Mutating a minibinder against elongation factor Ts

The target was elongation factor Ts, the nucleotide exchange factor for elongation factor Tu, from a bacterium of the Bacteroidota/Chlorobiota group. The sequence used may represent only one domain of the protein.

Target sequence: MLVEFDGAAGSDEIKPLTRDVAMQVAAMQPVFVDRSQVNQEVLAEEVEVYKQAIEEGKKEDIAERVAQGRLGKFYEEQVLIEQTFVKDPSKKVSDIVAEIGKLSGGDVKVVSFVRYNLGDKV

Starting binder, 64 residues: SNSSSSLSERELKRRFYNRIRSRISRAIDRIEELYKNGLISKEMYEEFTEAFERYLEKIKKALQ

The two are predicted to dock like this:
Amino acid sequence: MLVEFDGAAGSDEIKPLTRDVAMQVAAMQPVFVDRSQVNQEVLAEEVEVYKQAIEEGKKEDIAERVAQGRLGKFYEEQVLIEQTFVKDPSKKVSDIVAEIGKLSGGDVKVVSFVRYNLGDKV
Amino acid sequence: SNSSSSLSERELKRRFYNRIRSRISRAIDRIEELYKNGLISKEMYEEFTEAFERYLEKIKKALQ
Repeated sequence: MLVEFDGAAGSDEIKPLTRDVAMQVAAMQPVFVDRSQVNQEVLAEEVEVYKQAIEEGKKEDIAERVAQGRLGKFYEEQVLIEQTFVKDPSKKVSDIVAEIGKLSGGDVKVVSFVRYNLGDKV
Repeated sequence: SNSSSSLSERELKRRFYNRIRSRISRAIDRIEELYKNGLISKEMYEEFTEAFERYLEKIKKALQ
């Protein structure tokens, strides 16, 4: 597991937290670091969900909630900093990154990560 | 008046819980594979497995 942080100051205090974020990536398999990385094809799929609900006869406010609910689920599942932190589910991974920043004396963000994949073979 | 809906609250909660349980089950499988391949310690494997079980229990209680 490898997670790259920008702004983290190397102290022993942050090591358990950076380890926990790396384990979160391995266990929960996010695709994106943050929302800015989410591509247009994903967002277009949510528009199609809205259109399908309208075609099924749902009112506009219901169709919007269905599409927003699916998008919210997508963010919580696929975007690392928006995932529920499994070691303390009252928190999100973004809260752990903020704690790393607090202990580092500055702003910290995740830059990239590498997902471990044992079955990645042809 | 508000005790029943077109899709019951109990059924919605069960579907939500089952989705989370399925996701956690796959996460545990991944952590176990890492441990079996020597990529994480037994301590880390047990720590996260226990955390996953606590998370599921918390969700189950919150939906009751």

The target's site comprised a helical stretch from Arg19 to Met28, a second helical patch around Glu77, and loop residues including Val86, Lys87, Pro89 and Leu118. The binder faced it with two helices joined by a loop. All structures and outcomes here came from a predictive model, with no measurement of binding. Each mutant was made from the best binder so far, called the current lead, and compared with it.

The first mutant had serine in place of Phe48 and isoleucine in place of Phe52, and the calculation strongly disfavored it. These rings on the binder's second helix had covered the target's Asp20, Met23, Ala27, Met28, Val86 and Lys87. Without them the model could not place the binder reliably, suggesting that too much nonpolar packing had been removed.

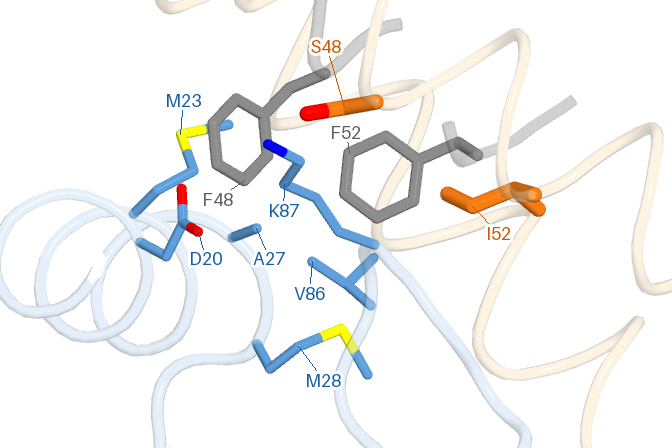
Serine in place of Phe48 and isoleucine in place of Phe52 near the target's Met23, Met28 and Val86, with old side chains gray, new ones orange and target residues blue. Dashes in these pictures mark polar contacts in a single prediction; a bond that most other predictions lack is treated as absent in the text.

Tyrosine in place of Phe16, with tryptophan in place of Phe48, was superior by the score and became the current lead. Position 16 made no consistent contact before or after. Trp48 kept the phenylalanine's partners and also reached the target's Gln24. Elsewhere, the binder's Glu47 no longer sat near the like-charged target Asp20, and its Ile31 left the target's Met23. The larger ring plausibly filled the site better, though neither mutation was tested alone.

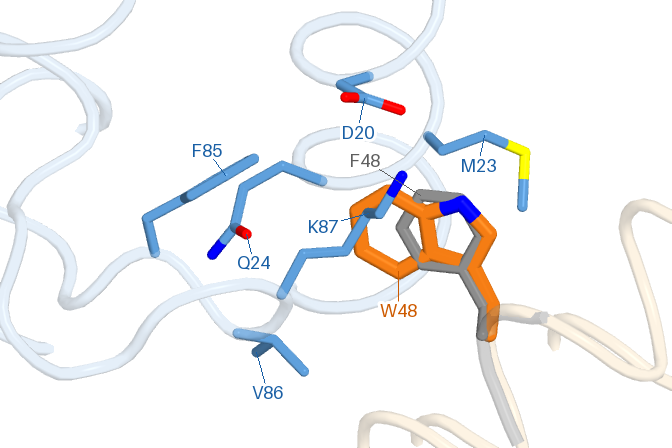
Tryptophan in place of Phe48, with the target's Asp20, Met23, Gln24, Val86 and Lys87.

Next came tyrosine in place of Met44, which the calculation favored. Methionine, on the second helix, had packed against the target's Arg19 and Met23. Tyrosine did the same while hydrogen bonding to the target's Asp20 and Arg19 backbone, and the binder's Ile31 and Leu34 settled against target Met23. A ring with a hydroxyl seemed suited to this partly polar, partly greasy surface. The mutant became the current lead.

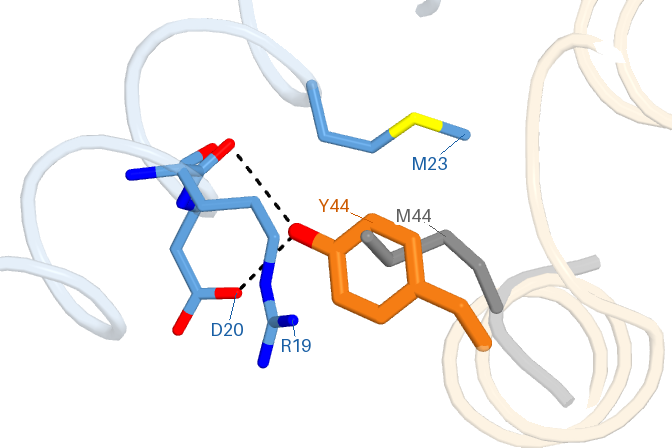
Tyrosine in place of Met44, with the target's Arg19, Asp20 and Met23.

Valine in place of Ile31 left the score essentially unchanged and was not kept. The shorter side chain, on the first helix, still touched the target's Met23 but no longer its Ala27, a contact that appeared dispensable.

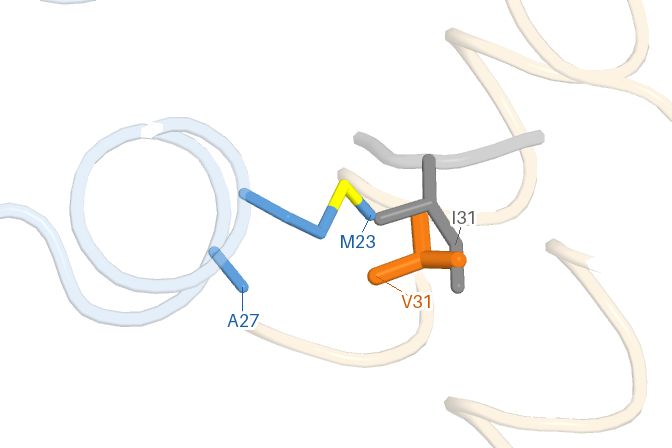
Valine in place of Ile31, with the target's Met23 and Ala27.

A mutant with isoleucine in place of Arg23 and asparagine in place of Trp48 was far inferior by the score. The arginine had lain against the target's Glu77, and the tryptophan had spanned the target's helix and its Val86 loop. No dependable binding mode emerged. Losing either the positive charge or the broad ring could have been responsible.

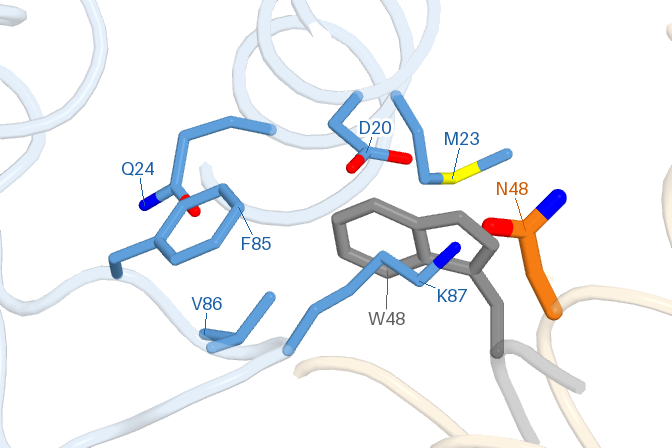
Asparagine in place of Trp48, with the target's Asp20, Met23, Gln24, Val86 and Lys87.

Arginine in place of Ser22, valine in place of Ile31 and glutamate in place of Leu39 together scored about level with the current lead, which stayed. Position 22 had no lasting contact in either form, and Val31 again touched only the target's Met23. In the binder's loop, leucine had rested on the target's Tyr116 and Leu118, whereas glutamate only grazed Tyr116. This edge of the interface apparently contributed little.

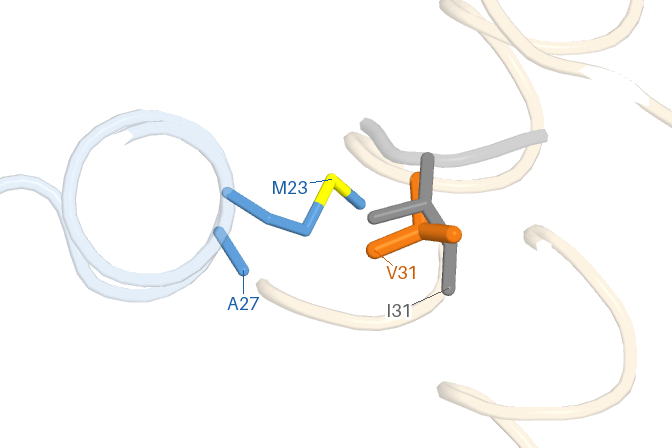
Valine in place of Ile31, beside the target's Met23 and Ala27.

With leucine in place of Phe52, the calculation showed no real preference, and phenylalanine was retained. Leucine held on to the target's Val86 but gave up its Ala27 and Met28. A smaller hydrophobic residue seemed sufficient here, at least with Trp48 one helical turn away.

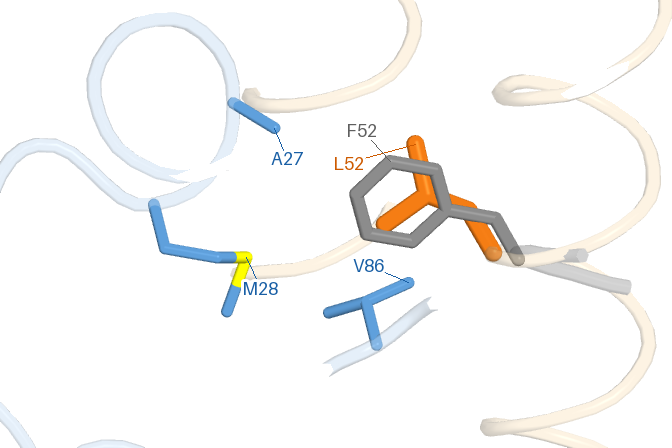
Leucine in place of Phe52, with the target's Ala27, Met28 and Val86.

Isoleucine in place of Tyr16, tryptophan in place of Ile31 and methionine in place of Leu39 made a mutant that was heavily disfavored. Tyr16 had only brushed the target's Lys73, Leu39 had lain at the edge, and Ile31 had fitted against the target's Met23 and Ala27. The mutant's position on the target was uncertain. Crowding by Trp31 was a plausible cause, although it was not isolated.

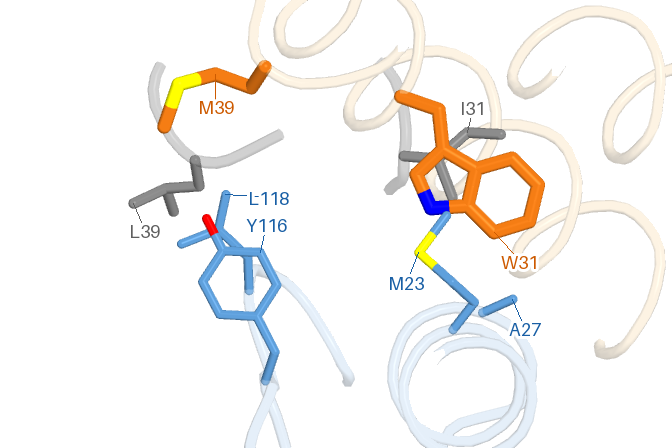
Tryptophan in place of Ile31 and methionine in place of Leu39, with the target's Met23, Ala27, Tyr116 and Leu118.

Another mutant combined histidine in place of Arg30, phenylalanine in place of Leu39 and phenylalanine in place of Tyr55. It proved much inferior by the score. Arg30, on the first helix, had hydrogen bonded to the target's Ala27 backbone and packed against its Gln29. Neither His30 nor Phe39 held a contact, and the binder shifted. Phe55 kept the tyrosine's packing on the target's Thr84, Val86 and Pro89 and added Met28, so suspicion fell more on the lost arginine.

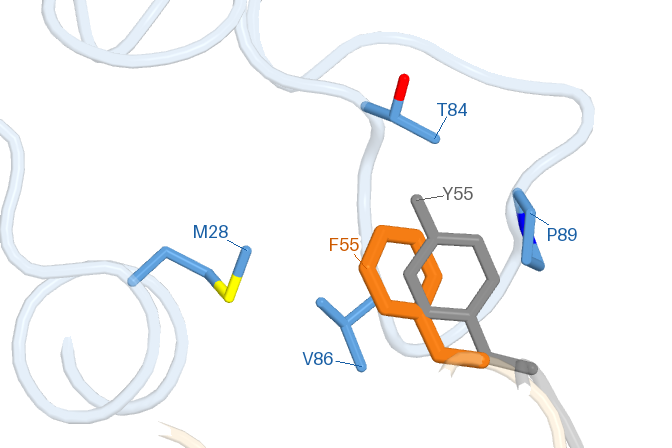
Phenylalanine in place of Tyr55, with the target's Met28, Thr84, Val86 and Pro89.

Threonine in place of Arg30, aspartate in place of Glu47 and tyrosine in place of Trp48 were, as a set, strongly disfavored by the calculation. The original residues had supplied the hydrogen bond to the target's Ala27 backbone, a salt bridge to its Lys87 and the central packing. The model found no convincing arrangement for the mutant. The shorter residues at 30 and 47 may have fallen short of their partners, but the effects could not be separated.

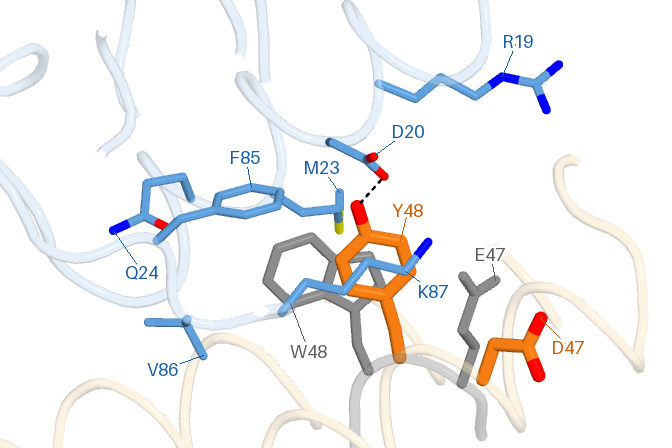
Tyrosine in place of Trp48 and aspartate in place of Glu47, with the target's Asp20, Met23, Val86 and Lys87.

On its own, phenylalanine in place of Leu39 was neither favored nor disfavored, and it was set aside. The ring did not maintain leucine's contacts with the target's Tyr116 and Leu118. This pointed to positions 30 or 55 as the source of the earlier large drop involving Phe39.

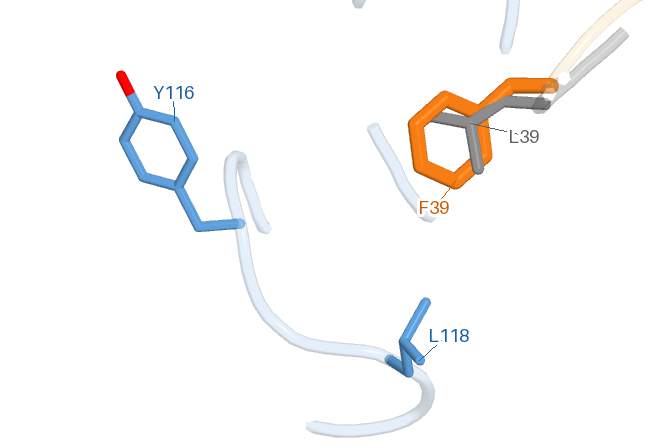
Phenylalanine in place of Leu39, with the target's Tyr116 and Leu118.

Tryptophan in place of Ile40 was far inferior by the score. This loop isoleucine had scarcely reached the target's Met23. Tryptophan packed against it, but the binder moved: its Arg30 lost the target's Ala27 backbone and Gln29, and its Leu34 lost target Met23. The bulky ring seemed to gain its contact by displacing more useful ones.

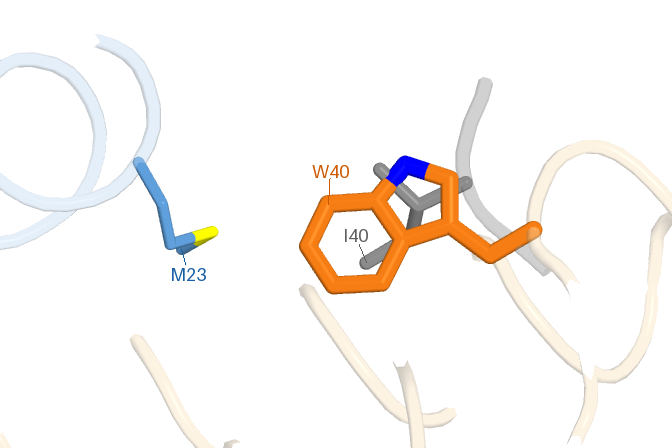
Tryptophan in place of Ile40, with the target's Met23.

The calculation was then given leucine in place of Ala27, valine in place of Arg30 and tryptophan in place of Ile31, and disfavored them by a wide margin. All three original residues had met the target's Ala27, and the mutant yielded no trustworthy complex. Extra bulk where the helices approached closely, or loss of the arginine's hydrogen bond, could explain this.

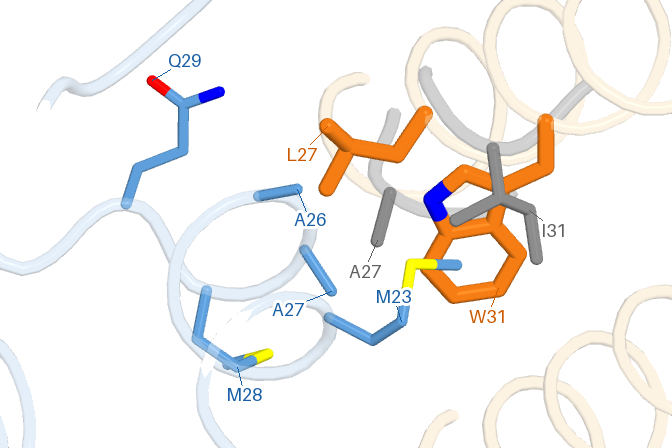
Tryptophan in place of Ile31 and leucine in place of Ala27, with the target's Met23, Ala26, Ala27 and Met28.

Asparagine in place of Arg14, paired with glutamate in place of Leu39, made little difference to the score and was not adopted. Position 14 had no persistent contact either way. Glu39 again lost the target's Leu118 and only skimmed its Tyr116, further evidence of a tolerant position.

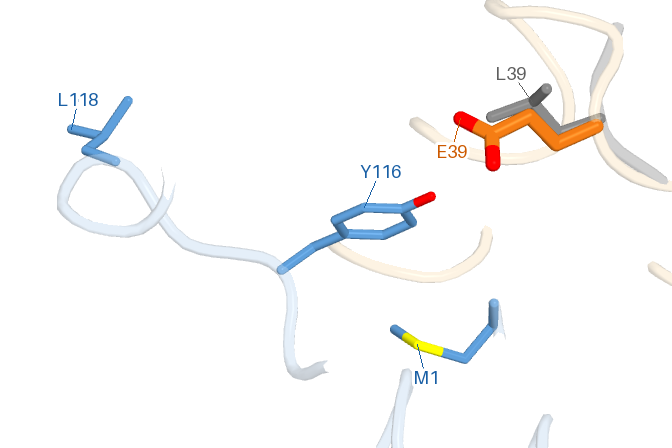
Glutamate in place of Leu39, with the target's Met1, Tyr116 and Leu118.

Glutamate in place of Leu39, phenylalanine in place of Tyr44 and leucine in place of Glu47 gave a markedly inferior score. Lacking the hydroxyl, Phe44 made no hydrogen bonds and packed only on the target's Arg19. Leu47 still touched the target's Lys87 but could not form a salt bridge. Glu39, here without contacts, had been tolerated before, so the lost polar interactions on the second helix were the likelier cause.

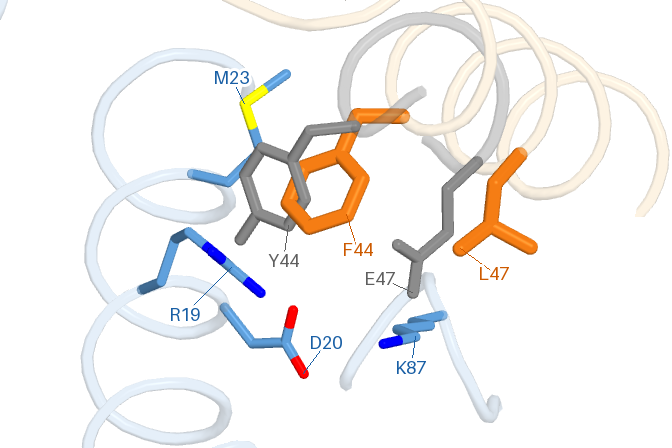
Phenylalanine in place of Tyr44 and leucine in place of Glu47, with the target's Arg19, Asp20, Met23 and Lys87.

Glutamine in place of Ile20, glutamine in place of Asn37 and phenylalanine in place of Tyr45 were together favored by the calculation, and this mutant became the current lead. Isoleucine had made no steady contact from the first helix, but Gln20 hydrogen bonded to the target's Glu77. Gln37 touched the target's Leu118 more lightly than asparagine had, and position 45 remained without a partner. The binder's Lys58 also reached the target's Pro89. The new hydrogen bond was a reasonable explanation, though untested alone.

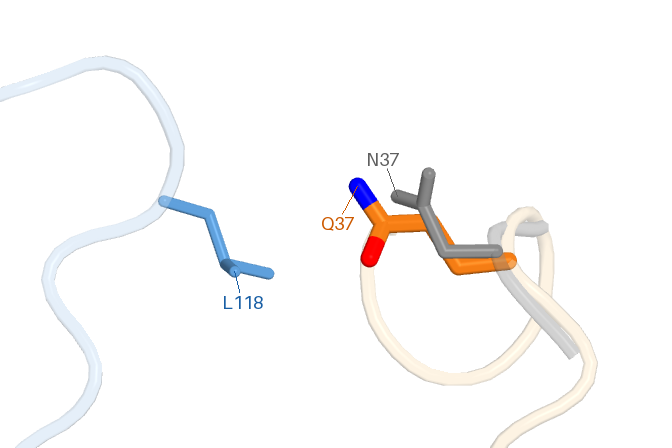
Glutamine in place of Asn37, with the target's Leu118.

Alanine in place of Arg23 was sharply disfavored. Arginine had packed against the target's Glu77, whereas alanine merely grazed its Met28, and the binder's Gln20 lost its hydrogen bond to Glu77. The long, positive side chain probably both complemented that acidic patch and helped position its neighbor.

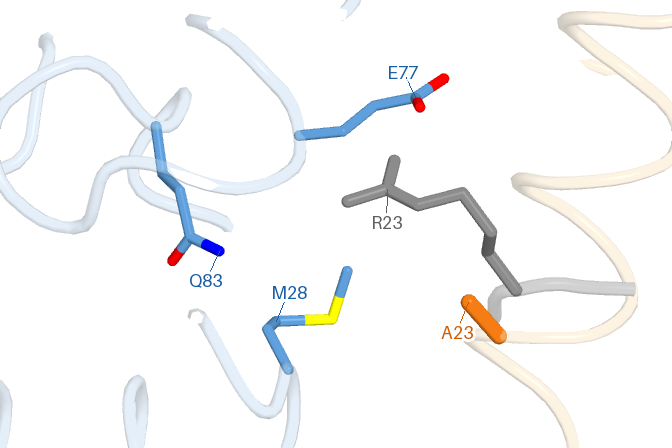
Alanine in place of Arg23, with the target's Met28, Glu77 and Gln83.

Tyrosine in place of Trp48 was roughly equal by the score, so tryptophan stayed. Tyr48 gave up the target's Gln24 and Val86 but hydrogen bonded to its Arg19 and Asp20, while the binder's Tyr44 lost its hydrogen bonds to those residues. One hydroxyl seemed to take over from the other. Tyr48 alone was therefore unlikely to explain the earlier drop with Thr30 and Asp47.

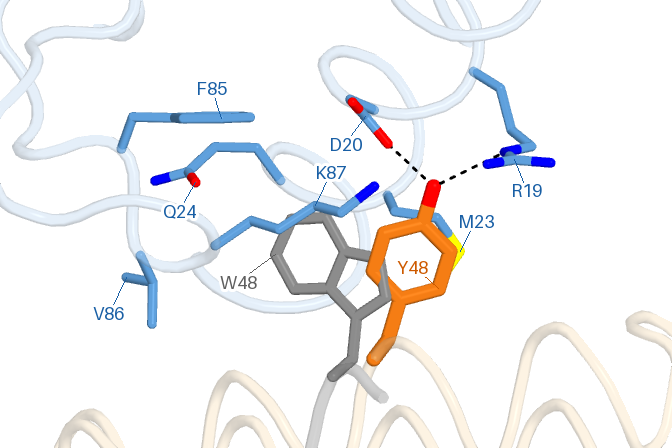
Tyrosine in place of Trp48, with the target's Arg19, Asp20, Met23, Gln24, Val86 and Lys87.

The best design overall carried Tyr16, Gln20, Gln37, Tyr44, Phe45 and Trp48. It was far superior to the starting binder by the score, and its interface was predicted with confidence.

Final binder: SNSSSSLSERELKRRYYNRQRSRISRAIDRIEELYKQGLISKEYFEEWTEAFERYLEKIKKALQ

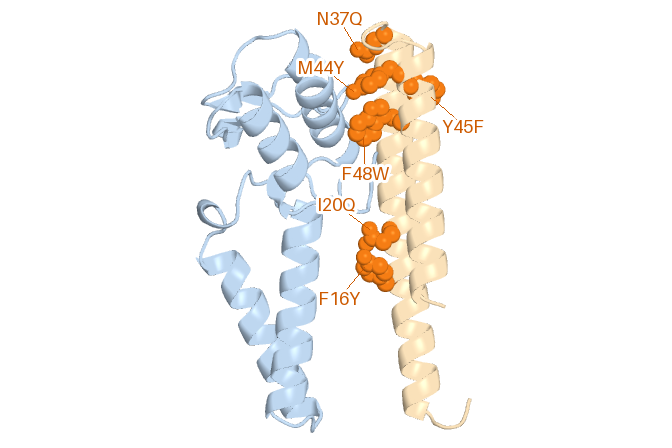
The whole final complex, with the target pale blue, the binder pale orange and side chains that differ from the start as orange spheres.

For this target, the predictions favored a large aromatic residue at binder position 48, over the target's Met23 and Lys87, supported by phenylalanine or leucine at 52 against its Val86. Around that core they favored tyrosine at 44 toward the target's Arg19 and Asp20, and arginine at 23 toward its Glu77. Evidence from combined mutations also supported glutamine at 20 for the target's Glu77, glutamate at 47 for its Lys87 and arginine at 30 for its Ala27 backbone. Isoleucine or valine served at 31, and position 39 was permissive. The predictions argued against tryptophan at 40 and alanine at 23 and, less directly, against small polar residues at 48 or added bulk at 27 and 31.